# Tracing a minibinder's interface with endoribonuclease YbeY

The starting design was a helical minibinder of 68 residues that laid its first and third helices against bacterial endoribonuclease YbeY. All structures and binding outcomes here were computed, so experiments might show otherwise.

Target sequence: MKKTYICNLTKIKFDFVFLKDIVKKIGQIKSIKQGEIGLILLDDEEIQRYNLKYRGVDRPTDVLAFPVDENTGEILISLDSAKKQAKIYRQSLKQEMSLLVLHGFLHLAGYKDNSKKNRLKMEKEEENILNLIKTQ

Starting binder: MLSEEEKEIVEQIKALRRMSQNWDEASEEEKQSALKRAQEVFAKSDGDSPLGMLLALRIIWFKRLMNQ

Computed backbone of the complex, before any changes:
Amino acid sequence: MKKTYICNLTKIKFDFVFLKDIVKKIGQIKSIKQGEIGLILLDDEEIQRYNLKYRGVDRPTDVLAFPVDENTGEILISLDSAKKQAKIYRQSLKQEMSLLVLHGFLHLAGYKDNSKKNRLKMEKEEENILNLIKTQ
Amino acid sequence: MLSEEEKEIVEQIKALRRMSQNWDEASEEEKQSALKRAQEVFAKSDGDSPLGMLLALRIIWFKRLMNQ
Repeated sequence: MKKTYICNLTKIKFDFVFLKDIVKKIGQIKSIKQGEIGLILLDDEEIQRYNLKYRGVDRPTDVLAFPVDENTGEILISLDSAKKQAKIYRQSLKQEMSLLVLHGFLHLAGYKDNSKKNRLKMEKEEENILNLIKTQ
Repeated sequence: MLSEEEKEIVEQIKALRRMSQNWDEASEEEKQSALKRAQEVFAKSDGDSPLGMLLALRIIWFKRLMNQ
């Protein structure tokens, strides 16, 4: 059973129960080594600082995943980016957050997005899992 | 492979996360001790490293829980 530890360091409120449920549903479909997952909700400025330090890229990103140790992962998500993307793609904020949580989860599972081939493989898995979650 | 310093940082991240989830099971003295220990580890760390920054975020959240 996955334990999910959420904190929200932004001014934008978000439903923690929803996030825990999404991680649980994903974990029932996709295995990862980590038994404990942290979700940290940040603004664009704060996640950009992480992106620079962790990946050497000085620009905002919507989600970062850290395999902290063998049993522990941390997923950082920009609520600013999620709100912008939800508006652009005409999705609810919850729908967009589900995708971002899933994206971070798949990185912990070893999926890559460092090439067109890898991005396509990851996108297909995201679509499959989101569809399975809808029928549950 | 994590260094000894990085292992210490990870231990504090985990301790704060677990206590935050089980907030009512810890005494105020235990909460204060955990925060103090995490802050001491952070102060000795490279605060600009990815793990140091993660610990800082968990410390900020922990303080917010103590003030609610």

Helix 1 was largely electrostatic: binder K14, R17 and R18 formed salt bridges with target D69, E74 and E36, respectively, while binder R17, R18 and Q21 surrounded target Y5. Helix 3 supplied most of the nonpolar packing, from binder P50 on target Y54 and F66, through binder M53, L54 and L57, to binder W61 beside target C7 and F16.

Each step mutated the template, meaning the best design so far. Residues belong to the binder unless marked as the target's.

## Step 1: R58H/W61M

R58H/W61M, in helix 3, was predicted to disfavor binding. R58 had bonded to the backbone of target Y5 and paired with target E74; histidine kept only a hydrogen bond to that glutamate. M61 traded target N8 and F16 for target Y5 and I40. Either mutation could have been responsible.

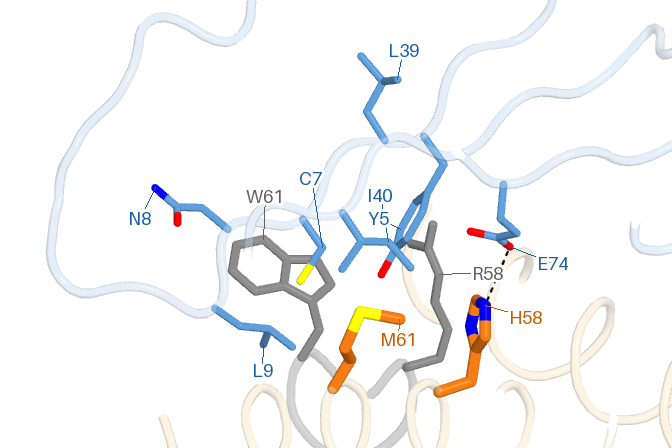
R58H/W61M near target Y5, C7 and E74, with old side chains gray, new ones orange and target residues blue. Each close-up shows one of several predicted models, with close polar atoms joined by dashes; the text counts only contacts that most of the models share.

## Step 2: R17Q/Q21D/R58Q

The R17Q/Q21D/R58Q variant engaged the target less strongly than the template in the model. D21 gained salt bridges to target K3 and K20, but both arginine bridges to target E74 disappeared, leaving a hydrogen bond from Q17. That loss plausibly outweighed the gain.

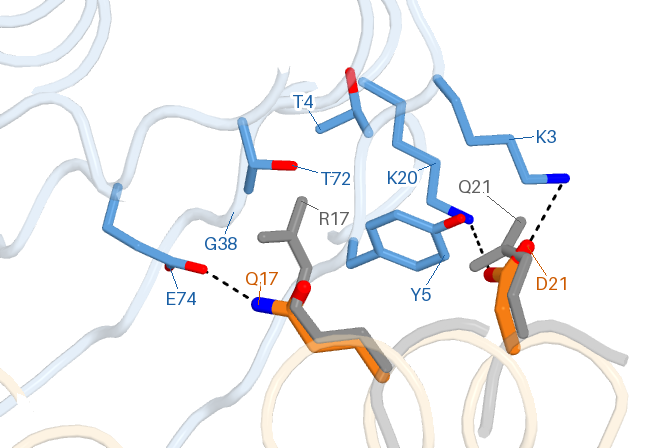
R17Q/Q21D with target K3, Y5, K20 and E74.

## Step 3: R17W/W61Y

R17W/W61Y left a weaker predicted binder. W17 lay against target Y5 and E36 but could not replace the salt bridge to target E74. The smaller ring of Y61 reached target Y5 while losing target N8 and F16.

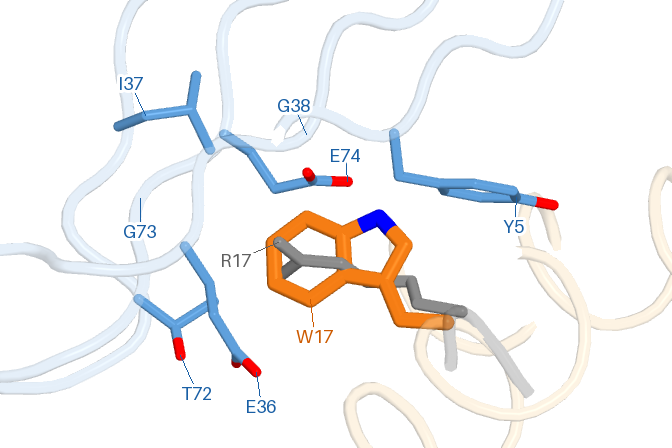
R17W among target Y5, E36 and E74.

## Step 4: R17H/Q21Y/M53F

With R17H/Q21Y/M53F in place, the modelled binder held the target more loosely. H17 lost target E74, and Y21 moved from target Y5 to target K3. Where flexible methionine had spanned target R49, Y50 and K53, F53 met only the tyrosine.

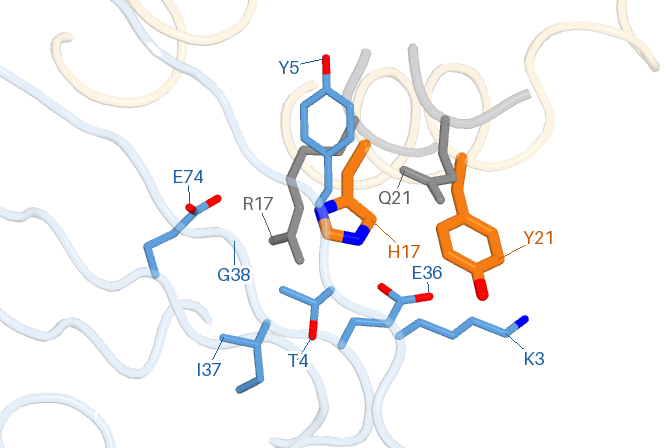
R17H/Q21Y beside target K3, Y5 and E74.

## Step 5: D48E/L57Q

The computed outcome of D48E/L57Q was a greatly destabilized complex, with no reliable placement of the binder. Loop residue D48 had rested on target K53, and L57 on target L9, I40 and Y50. An amide may have suited that greasy patch poorly.

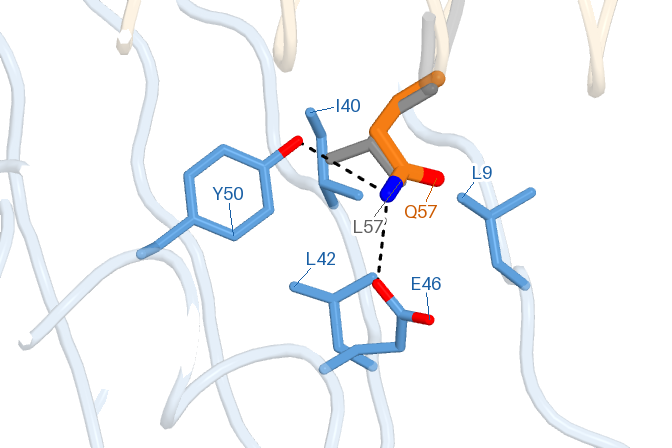
L57Q with target L9, I40 and Y50.

## Step 6: R17Q/R18K/S33E

Carrying R17Q/R18K/S33E, the binder was expected to be weaker than the template. The salt bridges to target E74 and E36 both vanished, even though K18 retained a positive charge. Position 33, in helix 2, made no steady contact before or after.

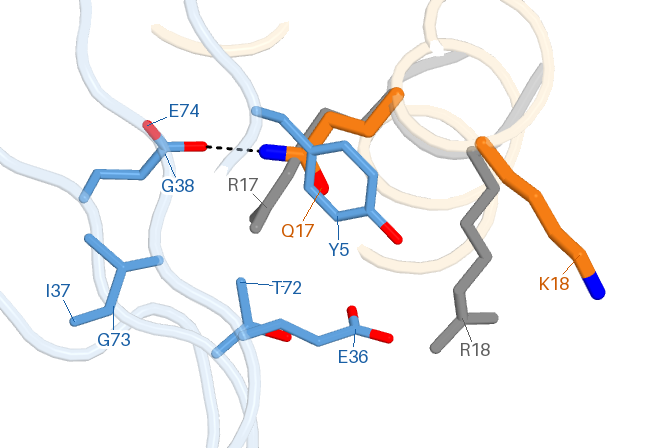
R17Q/R18K near target Y5, E36 and E74.

## Step 7: P50W/R64Y

P50W/R64Y, at opposite ends of helix 3, strongly disfavored predicted binding. P50 had sat against target Y54 and F66, and R64 against target L9. The rings may have been hard to accommodate, but the structure was too uncertain to tell.

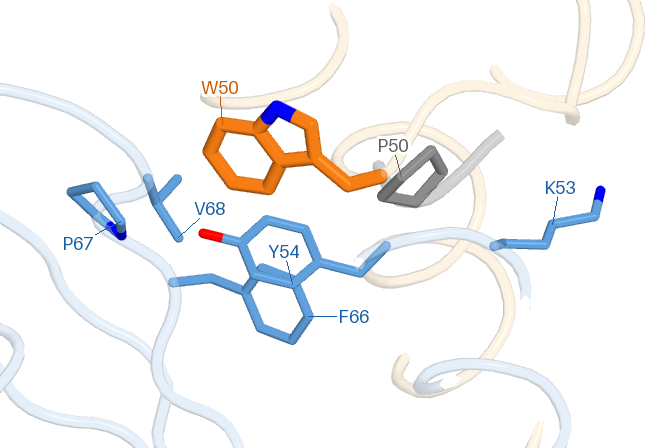
P50W beside target K53, Y54 and F66.

## Step 8: R18T/L54K

The R18T/L54K variant was computed to engage the target far less strongly, and found no convincing binding mode. Threonine removed the charge that had paired with target E36. Lysine, despite nearby target E74, probably paid for burying a charge where leucine had touched target F66.

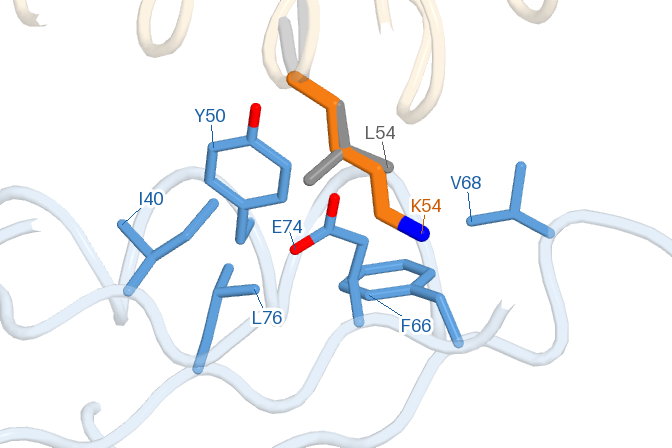
L54K, laid onto the template's pose, with target F66, E74 and L76.

## Step 9: M53Q/W61F/R64Y

M53Q/W61F/R64Y made a much weaker binder in the prediction, with no trustworthy new contacts. It placed a polar group where M53 had met target Y50 and changed two residues that had lain on target L9, perhaps eroding the packing along helix 3.

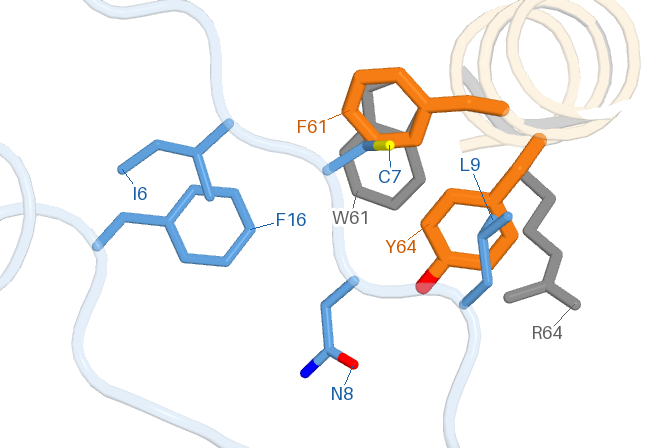
W61F/R64Y, superposed on the template's pose, near target C7, L9 and F16.

## Step 10: R17V/L54I/R58L

Once R17V/L54I/R58L was introduced, modelled binding became far looser and the docking uncertain. All three original residues had contacted target E74, so purely aliphatic replacements likely left its carboxylate without a polar partner.

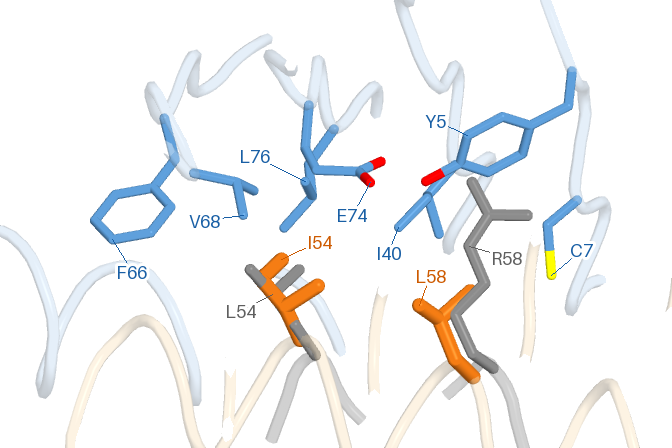
L54I/R58L among target Y5, F66 and E74.

## Step 11: L54R/L57G

L54R/L57G was predicted to destabilize the complex severely. The leucines had covered target F66, L9, I40 and Y50. Without them the binder adopted a different pose, both new residues merely grazing the region around target V68. Glycine may also have weakened the helix.

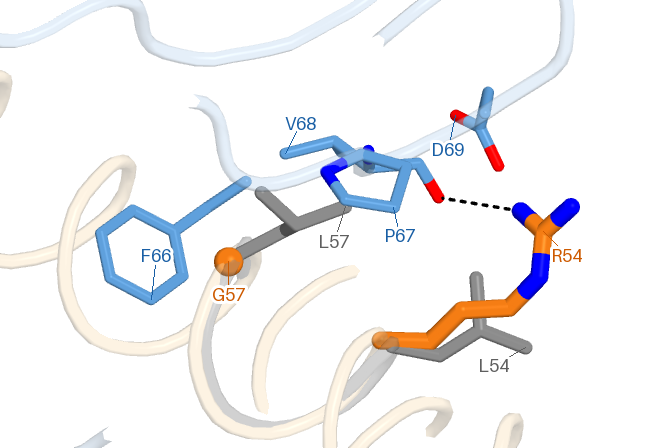
L54R/L57G by target F66, P67, V68 and D69, with the old binder laid onto the new pose.

## Step 12: R17W/L54I/L57R

With R17W/L54I/L57R, the design was expected to bind more weakly. The pose shifted: W17 hydrogen-bonded to target E74, I54 kept target F66, and R57 bonded to target Y54 and E74. These contacts apparently did not repay the losses, which included L57's packing against target L9 and I40.

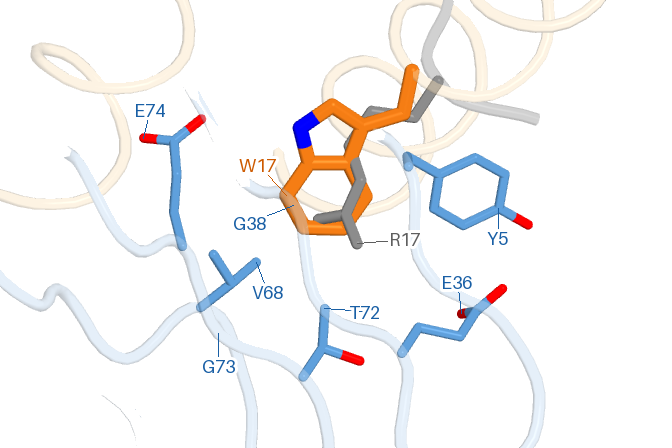
R17W with target Y5, V68, T72 and E74.

## Step 13: D48E/L54F/L57A

D48E/L54F/L57A disfavored binding in the model. E48 gained a salt bridge to target K53, F54 spread onto target Y50, V68 and L76, and A57 retained only target I40. Elsewhere P50 lost target Y54. This mixture offered no clear explanation.

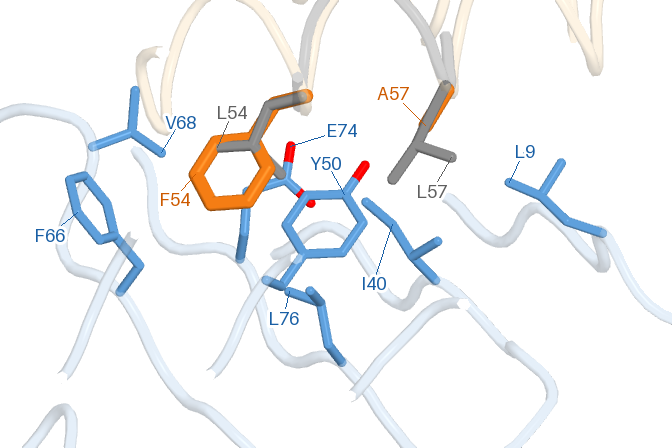
L54F/L57A among target I40, Y50, F66 and L76.

## Step 14: R17N/M53V

The R17N/M53V variant had a weaker computed hold than the template. N17 kept target Y5 but lost target E74, while V53 touched only target Y50. Both shorter side chains seemed to lack the reach of the originals.

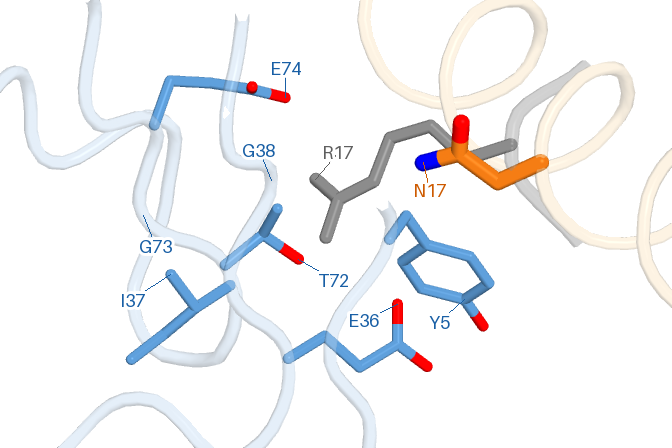
R17N near target Y5, E36 and E74.

## Step 15: L2Y/W61D

L2Y/W61D left predicted binding about equal, and the template was retained. Loop residue L2 had only brushed target V68; tyrosine hydrogen-bonded to its backbone. D61 gave up target N8, L9 and F16 but hydrogen-bonded to target Y5. Gains and losses may have cancelled.

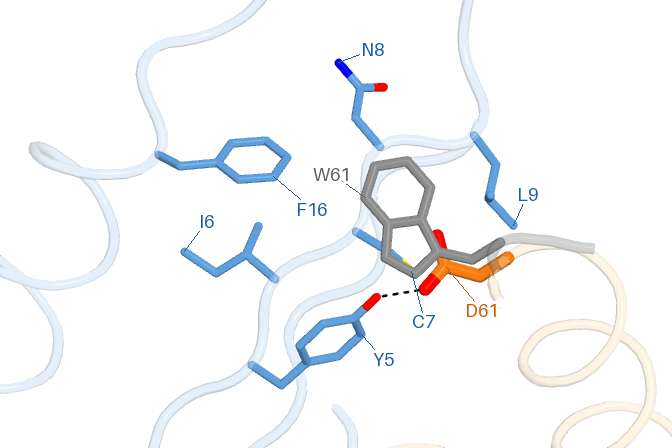
W61D with target Y5, C7, L9 and F16.

## Step 16: Q21D/R64I

With Q21D/R64I, the binder was predicted to bind more tightly, and it became the template. D21 stayed against target Y5 and added a salt bridge to target K20, whereas I64 largely withdrew from target L9. The new charge pair seemed the likelier cause, here with R17 and R58 intact, unlike step 2, but neither mutation was tested alone.

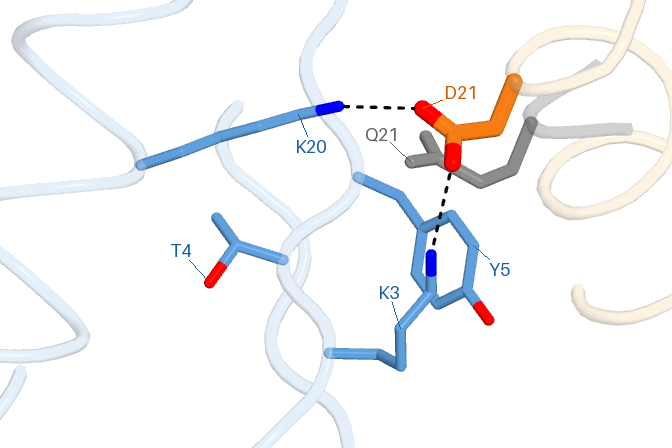
Q21D beside target K3, Y5 and K20.

## Step 17: D21M/M53V

The modelled result of D21M/M53V was a much less stable complex, without a dependable pose. Methionine removed the charge facing target K20. Valine, a poorer helix former, may also have disturbed position 53's contact with target Y50.

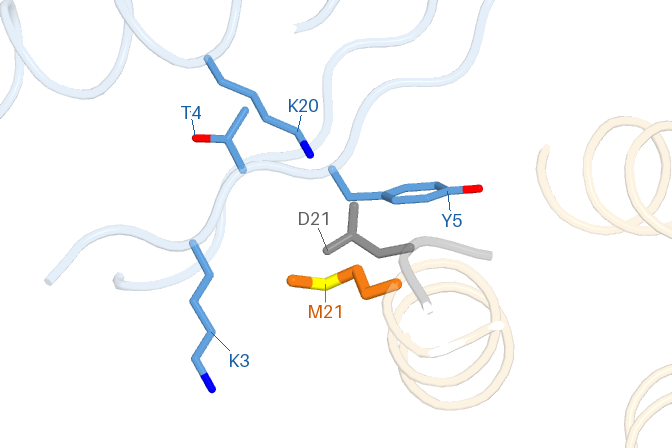
D21M near target K3, Y5 and K20.

## Step 18: V10L/L51A/W61L

Bearing V10L/L51A/W61L, the binder was expected to be far weaker and could not be placed reliably. V10 and L51 had both touched target V68, while W61 had covered target C7, N8, L9 and F16. Reshaping both patches together may have spoiled the fit.

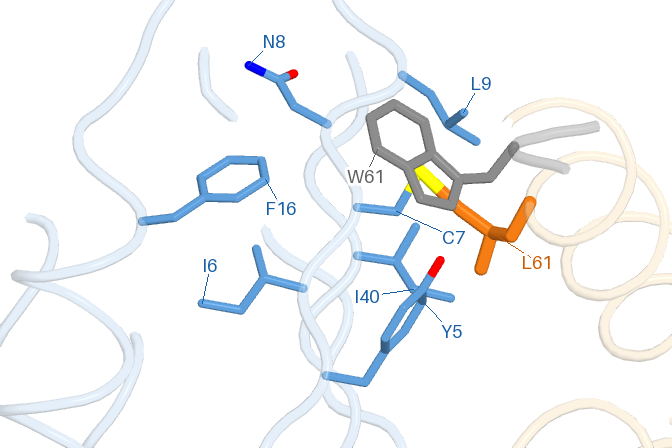
W61L with target C7, N8, L9 and F16.

## Step 19: P50I/L57A/R58Y

P50I/L57A/R58Y, in helix 3, favored predicted binding and was carried forward. Where proline had touched only target Y54, I50 also reached target K53 and F66. Y58 surrendered arginine's salt bridge and backbone bond, but hydrogen-bonded to target E74 and lay against target C7 and I40. A57 nearly lost contact with target L9, I40 and Y50, perhaps making room for the tyrosine. L57A had also appeared in step 13, so the credit belonged to the combination.

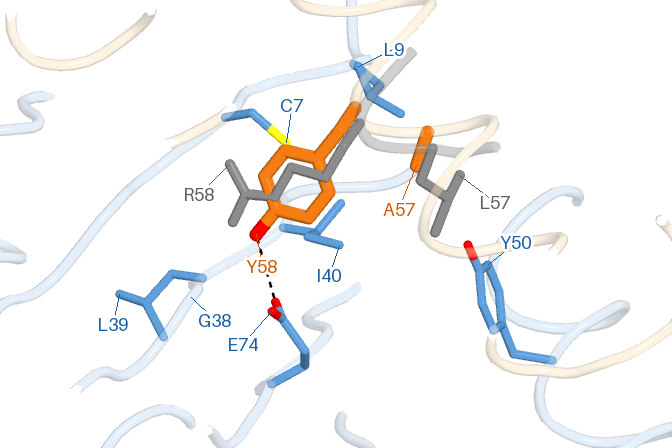
L57A/R58Y among target C7, I40, Y50 and E74.

## The final design and what YbeY wants

The best design combined Q21D/R64I with P50I/L57A/R58Y. It was predicted to bind far better than the start, through a confidently modelled interface.

Final binder: MLSEEEKEIVEQIKALRRMSDNWDEASEEEKQSALKRAQEVFAKSDGDSILGMLLAAYIIWFKILMNQ

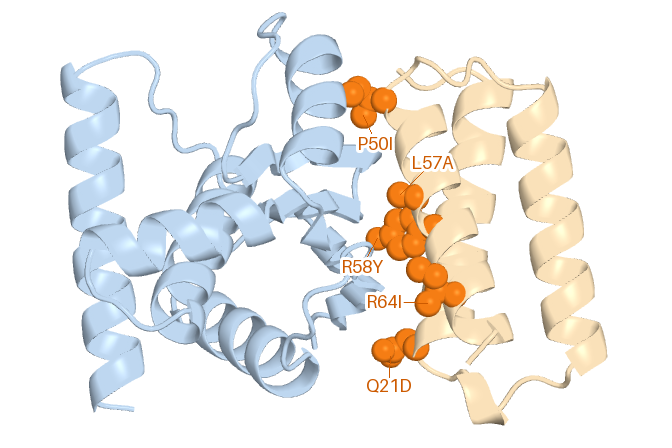
The final complex, with the target pale blue, the binder pale orange and side chains differing from the start as orange spheres.

On helix 1, the predictions favored complementary charges around target Y5: arginines at 17 and 18 for target E74 and E36, and aspartate at 21 for target K3 and K20. K14, never varied, paired with target D69.

On helix 3, they favored nonpolar packing: isoleucine at 50 against target Y54 and F66, and methionine at 53 and leucine at 54 against target Y50. Position 58 did best with a long side chain that could bond to target E74, either arginine or, alongside A57 and I50, tyrosine. W61 covered target C7, L9 and F16, although aspartate was tolerated together with L2Y.

The predictions argued against replacing R17, R18, M53 or L54, putting polar or charged residues at 57, and leaving target E74 without a partner. Because every step changed several residues, these preferences remained inferences from combinations.